# Mutations in an antibody Fv directed at a DUF4440 domain-containing protein

An arginine projecting from a helix marked the site on the target, a DUF4440 domain-containing protein from Donghicola. Around it lay acidic and hydrophobic helical residues and a neighbouring strand. All structures and binding outcomes described here were predicted computationally, and none was measured.

Target sequence: MSIEDDRWRDEIEFWLSPSSFCKLRVAKDAVMVLPQARGIVHGADVLSVLGDADRWDQVSFSDEISLEHGDCFVLAYEARAEAEGRVYRALCSSTYCRSGDRWQMIAHHRNALD

Starting Fv: VH: DVQLQESGPSLVKPSQTLSLTCSVTGDSVTMGIRSWIRKFPGNRLEYMGYVITSNIKSYNPSLKSRISITRDTSKNQYYLDLNSVTTEDTATYYCANFNLGYWGQGTLVTVSA VL: DIVLTQSPATLSVTPGNSVSLSCRASQSVELRLHWYQQKSHESPRLLIKFASYRLSGIPSRFSGSGSGTDFTLSINSVETEDFGMYFCQQSYKTPYTFGGGTKLEIK

A model of the two together, with the target as the first chain:
């Protein structure tokens, strides 16, 4: 088991999991940058955006880069997500930080390619 | 319309390599979490491992260096290789898409002299 | 490895009655607990993911609850097509593991 492998699993789950699960895995003070949605959102607005977001059935990652720094882990990648005839592609980054024995997402960015 | 189908030998001799193919239709093998699971006699299930991308994989430590999971995107297939098998590897083998919960039909592999 | 203990091993029920199946983890798996059904001569199928999320197409009589170490799959008003094996599985920590299963059979 590696911290990197667990963070990539966390990332794919973030795309594919029910909103109720996602809300528990995102820090209360998280920041998201979603230019094709509500732009820059923080705190409670993040949970609202997660509740409104389209559900994806499948996702794949490419051009993966990761960086571990202290208690935080940064992922960068290109995503391709699909659901019911919809295709979404974006350049993404996420930052996870450890709080106690739990890892939570504190930042997420999606910049749509189309 | 998503279908997964396992294929490969039904009989393998001890010490050989067990090689299985999962053929995927209605879905891209590059998407989601692609897994291999086996069911031993007596209904015990074991999660063997998964691949998310060619670089992001997880294998059950009990299988250590004996296991390899790979994929071929041009054929829309992914593969299980299990080296140095023993009779304890006799099981029904399944490929599965973890996040959608779709499993193949399963293929019984017997390891016997 | 995280051990999942399912109880009871066998559960006999008359159709129309309700049942609860237990899965206990040897350490917290948070909400990363999933439930599968396997009927005779069929492949397993995912019923509930992340403790309580019922997949599309799964009858509403199935529901999941719990967090941490104690999880329950409930079937309200069991139907004849529900008989078979039920497995829990955790995805909190590699290696992922399955419970030993509960056989649901007609009384």
């Amino acid at each position: 088991m590696s911290i990197e492998d667990d963070r990539w699993r966390d990332e794919i789950e973030f795309w594919l999991s029910p909103s109720s699960f996602c809300k528990l895995r995102v820090a209360k003070d998280a920041v998201m940058v979603l230019p094709q949605a509500r732009g820059i959102v923080h705190g409670a607005d993040v949970l609202s955006v997660l509740g409104d977001a389209d559900r994806w059935d499948q996702v794949s990652f490419s051009d993966e880069i990761s960086l571990e720094h202290g208690d935080c882990f940064v992922l960068a990648y290109e995503a391709r997500a699909e659901a019911e005839g919809r295709v979404y592609r974006a350049l993404c980054s996420s930052t996870y930080c450890r709080s106690g024995d739990r890892w939570q997402m504190i930042a997420h960015h999606r910049n749509a390619l189309d | 319309d998503v279908q997964l189908q396992e294929s490969g030998p039904s009989l393998v001799k001890p010490s050989q390599t067990l090689s299985l193919t999962c053929s995927v239709t209605g879905d891209s093998v590059t998407m989601g979490i692609r897994s291999w699971i086996r069911k031993f006699p007596g209904n015990r299930l074991e999660y063997m491992g998964y691949v998310i991308t060619s670089n992001i994989k997880s294998y059950n430590p009990s299988l250590k260096s004996r296991i390899s999971i790979t994929r071929d995107t041009s054929k829309n297939q992914y593969y299980l290789d299990l080296n140095s098998v023993t009779t304890e590897d006799t099981a029904t083998y399944y490929c599965a898409n973890f996040n959608l919960g779709y499993w193949g039909q399963g293929t019984l592999v017997t390891v016997s002299a | 490895d995280i051990v999942l203990t399912q109880s009871p091993a066998t559960l006999s029920v008359t159709p129309g009655n309700s049942v609860s199946l237990s899965c206990r983890a040897s350490q917290s798996v948070e909400l990363r607990l999933h439930w599968y059904q396997q009927k005779s001569h069929e492949s397993p199928r995912l019923l509930i993911k992340f403790a309580s999320y019922r997949l599309s197409g799964i009858p509403s009589r199935f529901s999941g609850s719990g967090s941490g170490t104690d999880f329950t799959l409930s079937i309200n008003s069991v139907e004849t097509e529900d008989f078979g094996m039920y497995f829990c599985q955790q995805s909190y920590k590699t290696p992922y593991t399955f419970g030993g299963g509960t056989k649901l059979e007609i009384k």

Residues were numbered sequentially along each chain, not by an antibody scheme. In the starting model, the light chain hydrogen-bonded to that arginine, target Arg9, and covered the surface around target Phe21. The heavy chain reached target Trp8, Ile12 and the stretch from Asp57 to Glu64. Each step was made on, and compared with, the best design so far, called the parent.

## Step 1: glutamine in place of heavy Gly32

Glutamine in place of Gly32 in CDR-H1 ranked far worse, and the starting design remained the parent. The glycine had formed a backbone-to-backbone hydrogen bond with target Val59, whereas the variant could not be placed reliably. Such a close main-chain approach probably left little room for glutamine.

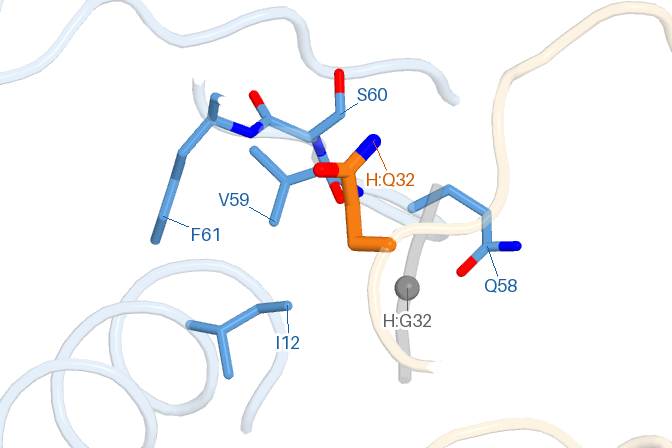
Glutamine (orange) in place of heavy Gly32 (gray), laid onto the parent's pose near target Gln58, Val59 and Ser60 (blue). Only one of the repeated predictions is pictured each time, with dashes for its possible hydrogen bonds; the discussion ignores those that don't recur across predictions.

## Step 2: glycine in place of heavy Asn99

With glycine in place of Asn99 in CDR-H3, computed binding fell steeply. The asparagine had rested against target Leu16 and hydrogen-bonded to target Gln58 and the Asp57 backbone. No dependable pose emerged, perhaps because glycine both removed that side chain and loosened the loop.

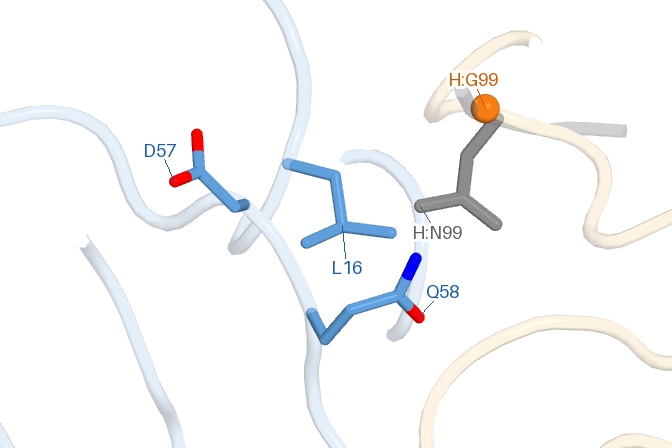
Glycine in place of heavy Asn99, with target Leu16, Asp57 and Gln58.

## Step 3: leucine in place of heavy Thr53 and of light Phe50

Leucine in place of both heavy Thr53 (CDR-H2) and light Phe50 (CDR-L2) ranked far worse. The threonine had touched target Phe61 and hydrogen-bonded to Glu64, while the phenylalanine had covered target Glu13, Ser17, Pro18 and Phe21. Leucine offered neither a hydroxyl nor a flat ring. The pose became uncertain, but neither mutation could be blamed individually.

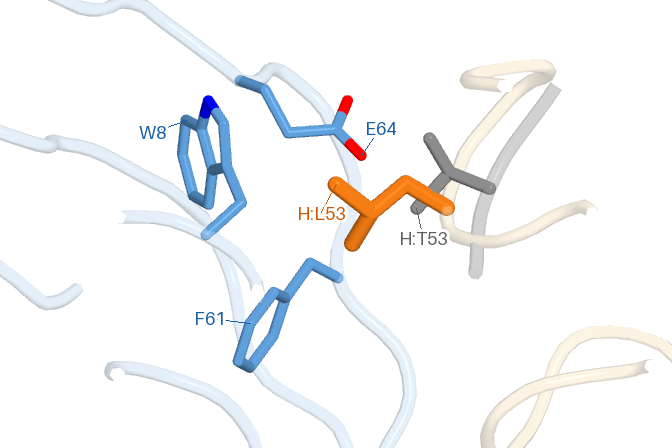
Leucine in place of heavy Thr53, laid onto the parent's pose near target Trp8, Phe61 and Glu64.

## Step 4: methionine in place of light Arg32

Methionine in place of Arg32 in CDR-L1 sent computed binding sharply down. The arginine had lain against target Phe21 and formed salt bridges with Asp10 and Glu13, although it also sat near the like charges of target Arg9 and Arg25. The variant had no reliable pose, suggesting that a nonpolar side chain was poorly suited to this charged pocket.

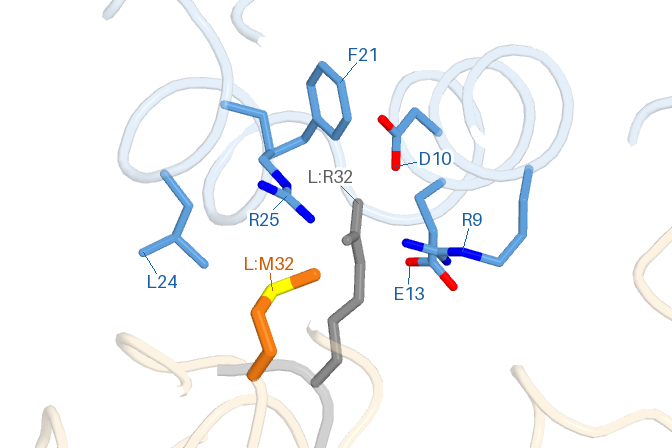
Methionine in place of light Arg32, among target Arg9, Asp10, Glu13, Phe21 and Arg25.

## Step 5: lysine in place of light Glu30

Lysine in place of Glu30 in CDR-L1 also ranked far worse. The glutamate had formed salt bridges with target Arg25 and Arg102. Reversing its charge presumably turned attraction into repulsion, and the complex could no longer be modelled with confidence.

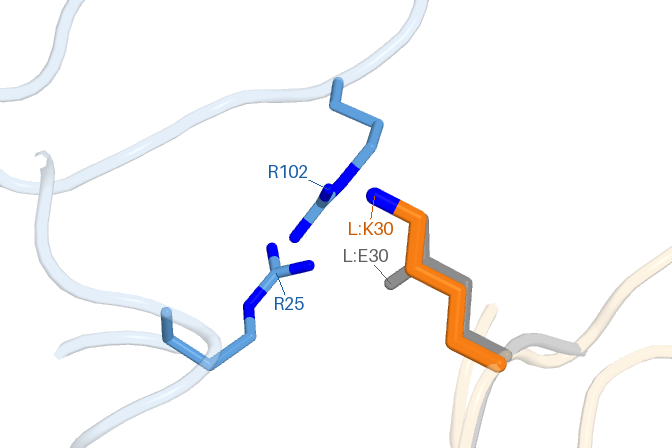
Lysine in place of light Glu30, laid onto the parent's pose beside target Arg25 and Arg102.

## Step 6: proline in place of light Tyr96

Computed binding dropped heavily with proline in place of Tyr96 in CDR-L3, and the starting design was still the parent. The tyrosine had only grazed target Arg9, so that contact hardly explained the loss of a dependable pose. Proline may have distorted the loop whose backbone held this arginine.

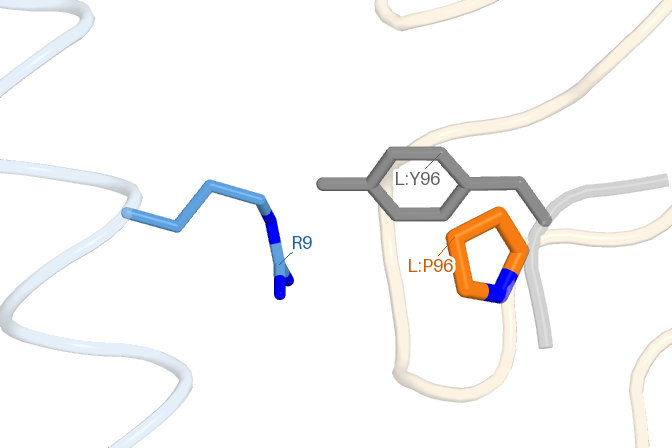
Proline in place of light Tyr96, near target Arg9.

## Step 7: arginine in place of heavy Leu100, glutamine in place of light Arg32

Arginine in place of heavy Leu100 (CDR-H3), together with glutamine in place of light Arg32, ranked far better and became the parent. Light Gln32 gave up the salt bridges but stayed against target Phe21 and hydrogen-bonded to Arg25, formerly a like-charged neighbour. Unlike methionine, it plausibly relieved repulsion while still satisfying polar groups.

Heavy Arg100 kept the leucine's contact with target Gln58 but not with Asp57. Elsewhere, the heavy chain gained packing on target Met1, Asp5 and Arg80, while its Thr53 and Asn99 lost hydrogen bonds. Neither mutation was tested alone, so the gain belonged to the pair.

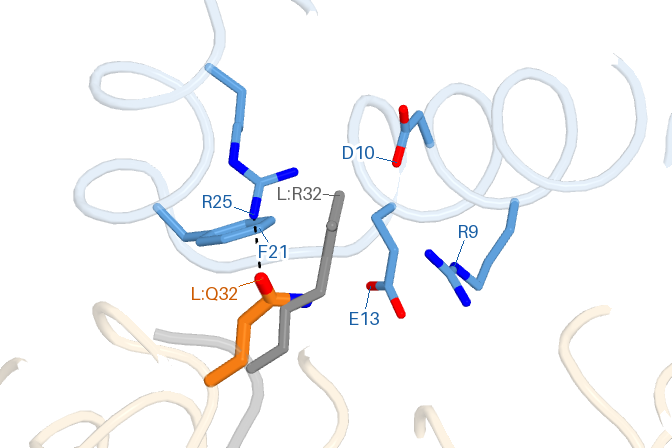
Glutamine in place of light Arg32, among target Arg9, Asp10, Glu13, Phe21 and Arg25.

## Step 8: valine in place of heavy Met31

Valine in place of Met31 in CDR-H1 ranked far below the new parent. Methionine had stretched across target Gln58, Val59, Ser60, Arg80 and Glu82, of which valine reached only Gln58. The short, branched side chain apparently could not span this strand surface.

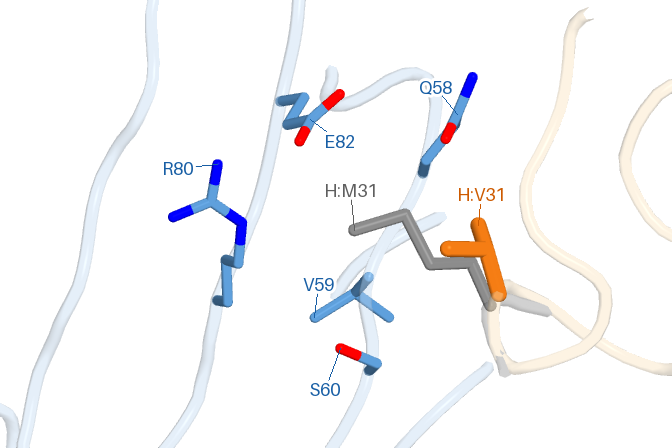
Valine in place of heavy Met31, with target Gln58, Val59, Ser60, Arg80 and Glu82.

## Step 9: histidine in place of heavy Ile33

Computed binding went down with histidine in place of Ile33 in CDR-H1. Isoleucine had packed against target Ile12, whereas histidine merely brushed Leu16. The bond from heavy Gly32 to target Val59 disappeared, and heavy Asp27 came close to the like-charged target Glu82. The polar ring seemed to fit this hydrophobic spot poorly and shift the loop.

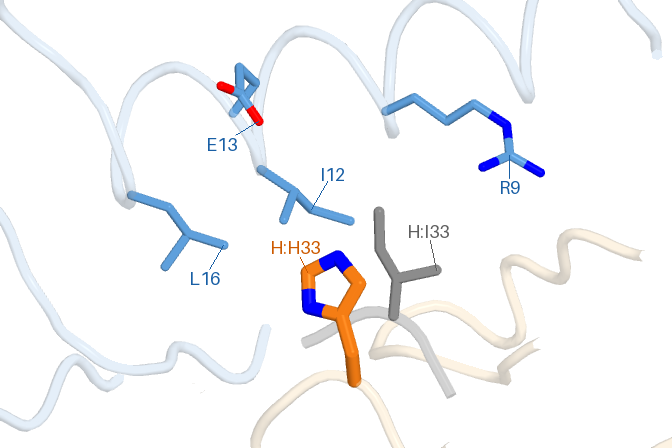
Histidine in place of heavy Ile33, near target Ile12 and Leu16.

## Step 10: valine in place of light Leu31

Valine in place of Leu31 in CDR-L1 left the ranking essentially unchanged and was not kept. Both side chains packed against target Phe21 and Leu24, so the smaller one appeared sufficient for this hydrophobic patch.

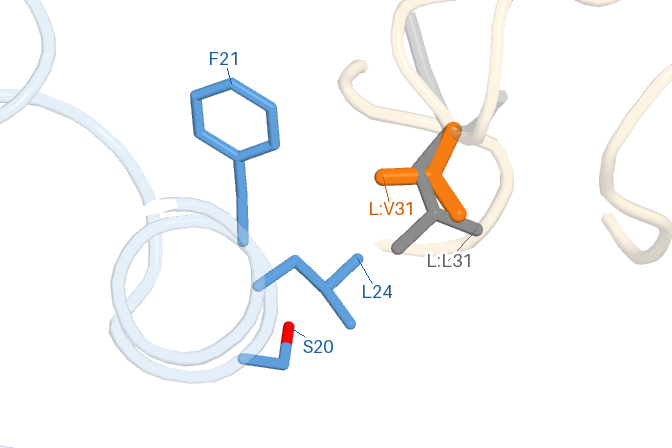
Valine in place of light Leu31, with target Ser20, Phe21 and Leu24.

## Step 11: isoleucine in place of light Leu31

Isoleucine in place of light Leu31 ranked better and was carried forward. It retained target Phe21 and Leu24 and also reached Ser20. Branched like valine but a carbon longer, it may have filled the patch more completely than either earlier residue.

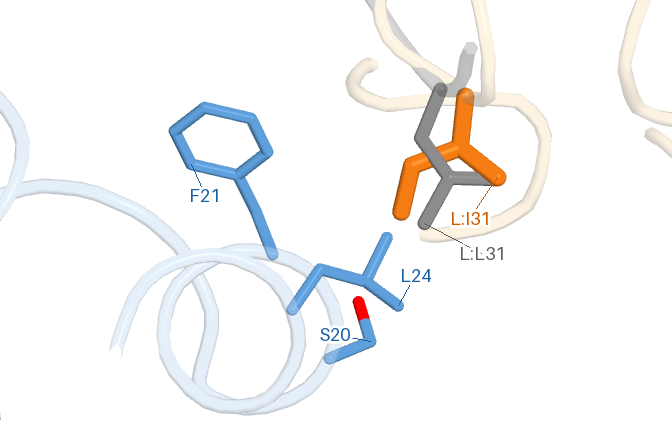
Isoleucine in place of light Leu31, with target Ser20, Phe21 and Leu24.

## Step 12: glycine in place of heavy Ser54

Computed binding held steady with glycine in place of Ser54 in CDR-H2, and the parent was retained. Serine had hydrogen-bonded to target Glu64 through both backbone and side chain, while glycine scarcely touched it. Those bonds apparently contributed little, perhaps because water could replace them.

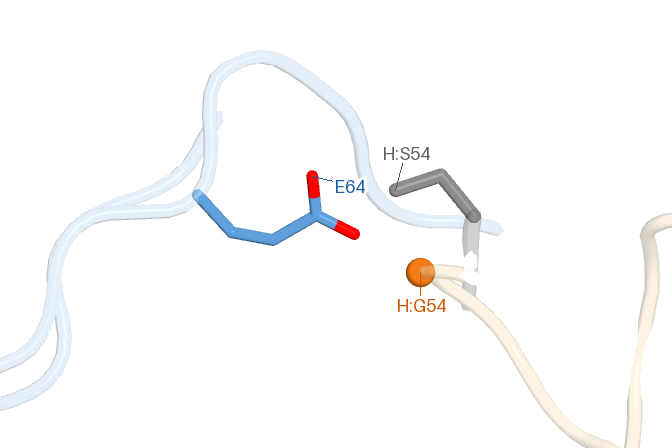
Glycine in place of heavy Ser54, beside target Glu64.

## Step 13: leucine in place of light Tyr96

Leucine in place of light Tyr96 raised computed binding, and the variant became the parent. Leucine packed against target Arg9, which tyrosine had only skimmed. Heavy Ile33 also closed on that arginine and heavy Ile52 on target Ile12, although some heavy-chain contacts with target Met1, Asp5 and Glu64 were lost. Leucine probably fitted the arginine's aliphatic stem without the backbone constraint of proline.

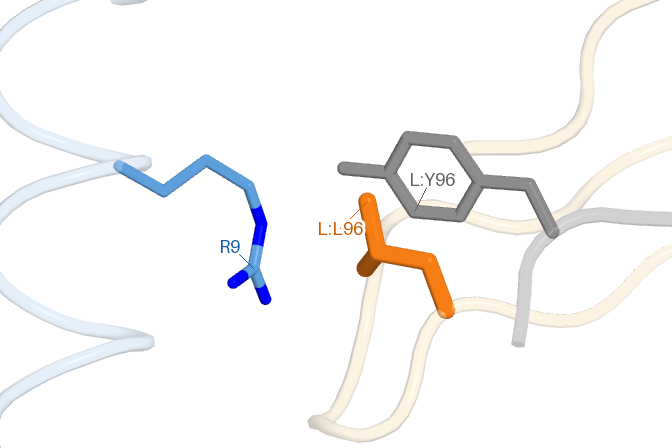
Leucine in place of light Tyr96, near target Arg9.

## Step 14: valine in place of light Ser91

Valine in place of Ser91 in CDR-L3 ranked worse. The backbone hydrogen bond to target Arg9 survived, but light Ile31 lost its contact with target Ser20. The added bulk may have nudged CDR-L1, although the contacts offered only a partial explanation.

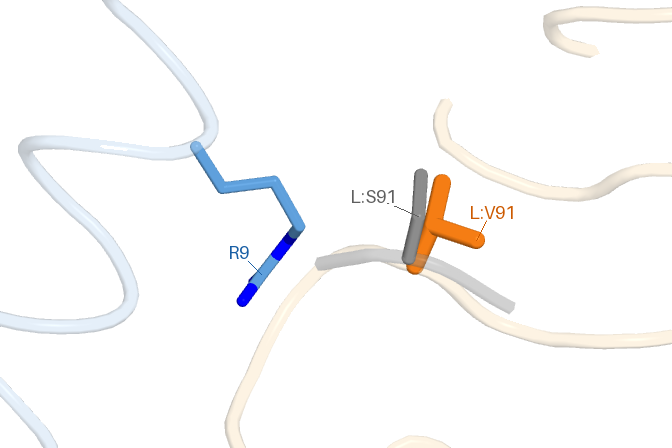
Valine in place of light Ser91, beside target Arg9.

## Step 15: arginine in place of heavy Ser58

With arginine in place of Ser58 in CDR-H2, computed binding went far down. Serine had nestled against target Asp5 and hydrogen-bonded to it, whereas arginine formed a salt bridge with target Asp6. Contacts with target Glu64 were rearranged, and light Glu30 left target Leu24. The new charge pair seemingly did not compensate for the lost close fit.

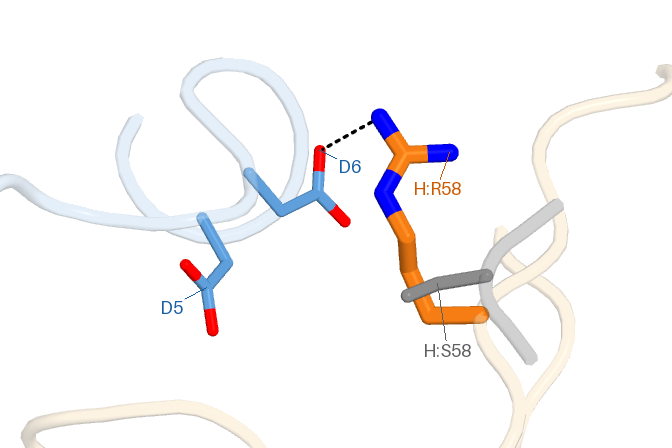
Arginine in place of heavy Ser58, near target Asp5 and Asp6.

## Step 16: methionine in place of light Tyr53

Methionine in place of Tyr53 in CDR-L2 ranked level with the parent and was not adopted. It packed on target Pro18 as tyrosine had, suggesting that a ring was unnecessary there. Light Glu30 lost packing on target Leu24 and Arg102 at no evident cost.

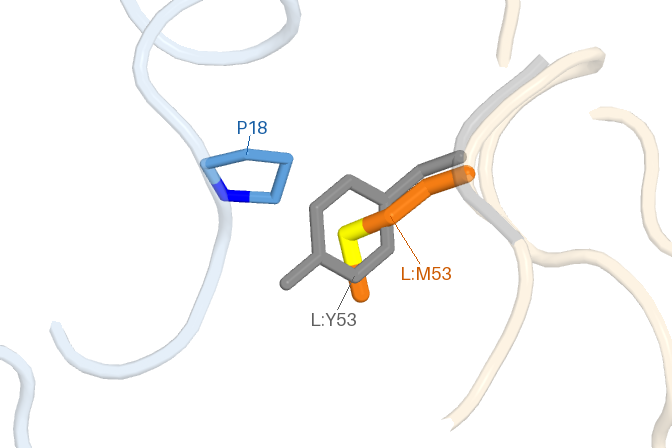
Methionine in place of light Tyr53, beside target Pro18.

## Step 17: phenylalanine in place of light Tyr53

Phenylalanine in place of light Tyr53 made no appreciable difference to computed binding, so tyrosine stayed. The contact with target Pro18 persisted, implying that the hydroxyl was dispensable.

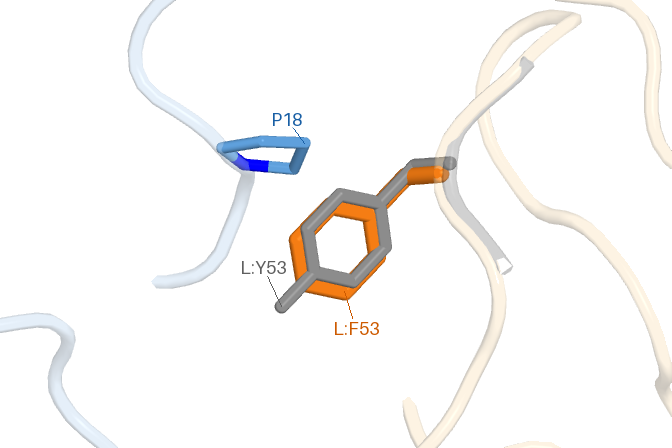
Phenylalanine in place of light Tyr53, beside target Pro18.

## The resulting design and what the target favored

The best design came from step 13 and carried heavy Arg100 with light Ile31, Gln32 and Leu96. It ranked far better than the start, and its interface was predicted with confidence.

Final Fv: VH: DVQLQESGPSLVKPSQTLSLTCSVTGDSVTMGIRSWIRKFPGNRLEYMGYVITSNIKSYNPSLKSRISITRDTSKNQYYLDLNSVTTEDTATYYCANFNRGYWGQGTLVTVSA VL: DIVLTQSPATLSVTPGNSVSLSCRASQSVEIQLHWYQQKSHESPRLLIKFASYRLSGIPSRFSGSGSGTDFTLSINSVETEDFGMYFCQQSYKTPLTFGGGTKLEIK

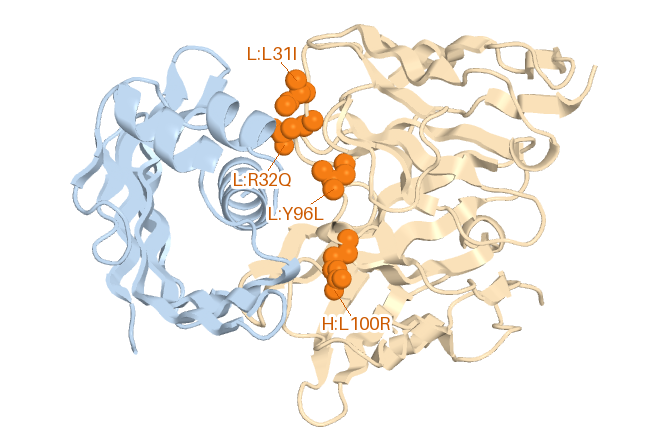
The final complex, with the target in pale blue, the Fv in pale orange and side chains differing from the start as orange spheres.

The predictions favored enclosing target Arg9, with packing from light Leu96 and heavy Ile33 and hydrogen bonds from heavy Tyr50, light Thr94 and the backbone of light Ser91 and Tyr92. Nearby, they favored an acid at light 30 facing target Arg25 and Arg102, and isoleucine at light 31 against target Phe21 and Leu24. Neutral, polar glutamine at light 32 bonded to target Asp10 and Arg25, but was tested only alongside heavy Arg100.

In the heavy chain, the models preferred a long side chain at 31 across the target's strands and glycine at 32 against Val59. They also favored an aliphatic residue at 33 against target Ile12, a small polar one at 58 beside Asp5, and asparagine at 99 near Glu13 and Leu16. Heavy 54 and light 53 tolerated the mutations tried.

The predictions disfavored a positive charge at light 30, methionine at light 32, proline at light 96, added bulk at heavy 32, heavy 58 or light 91, and shortening heavy Met31 or Asn99.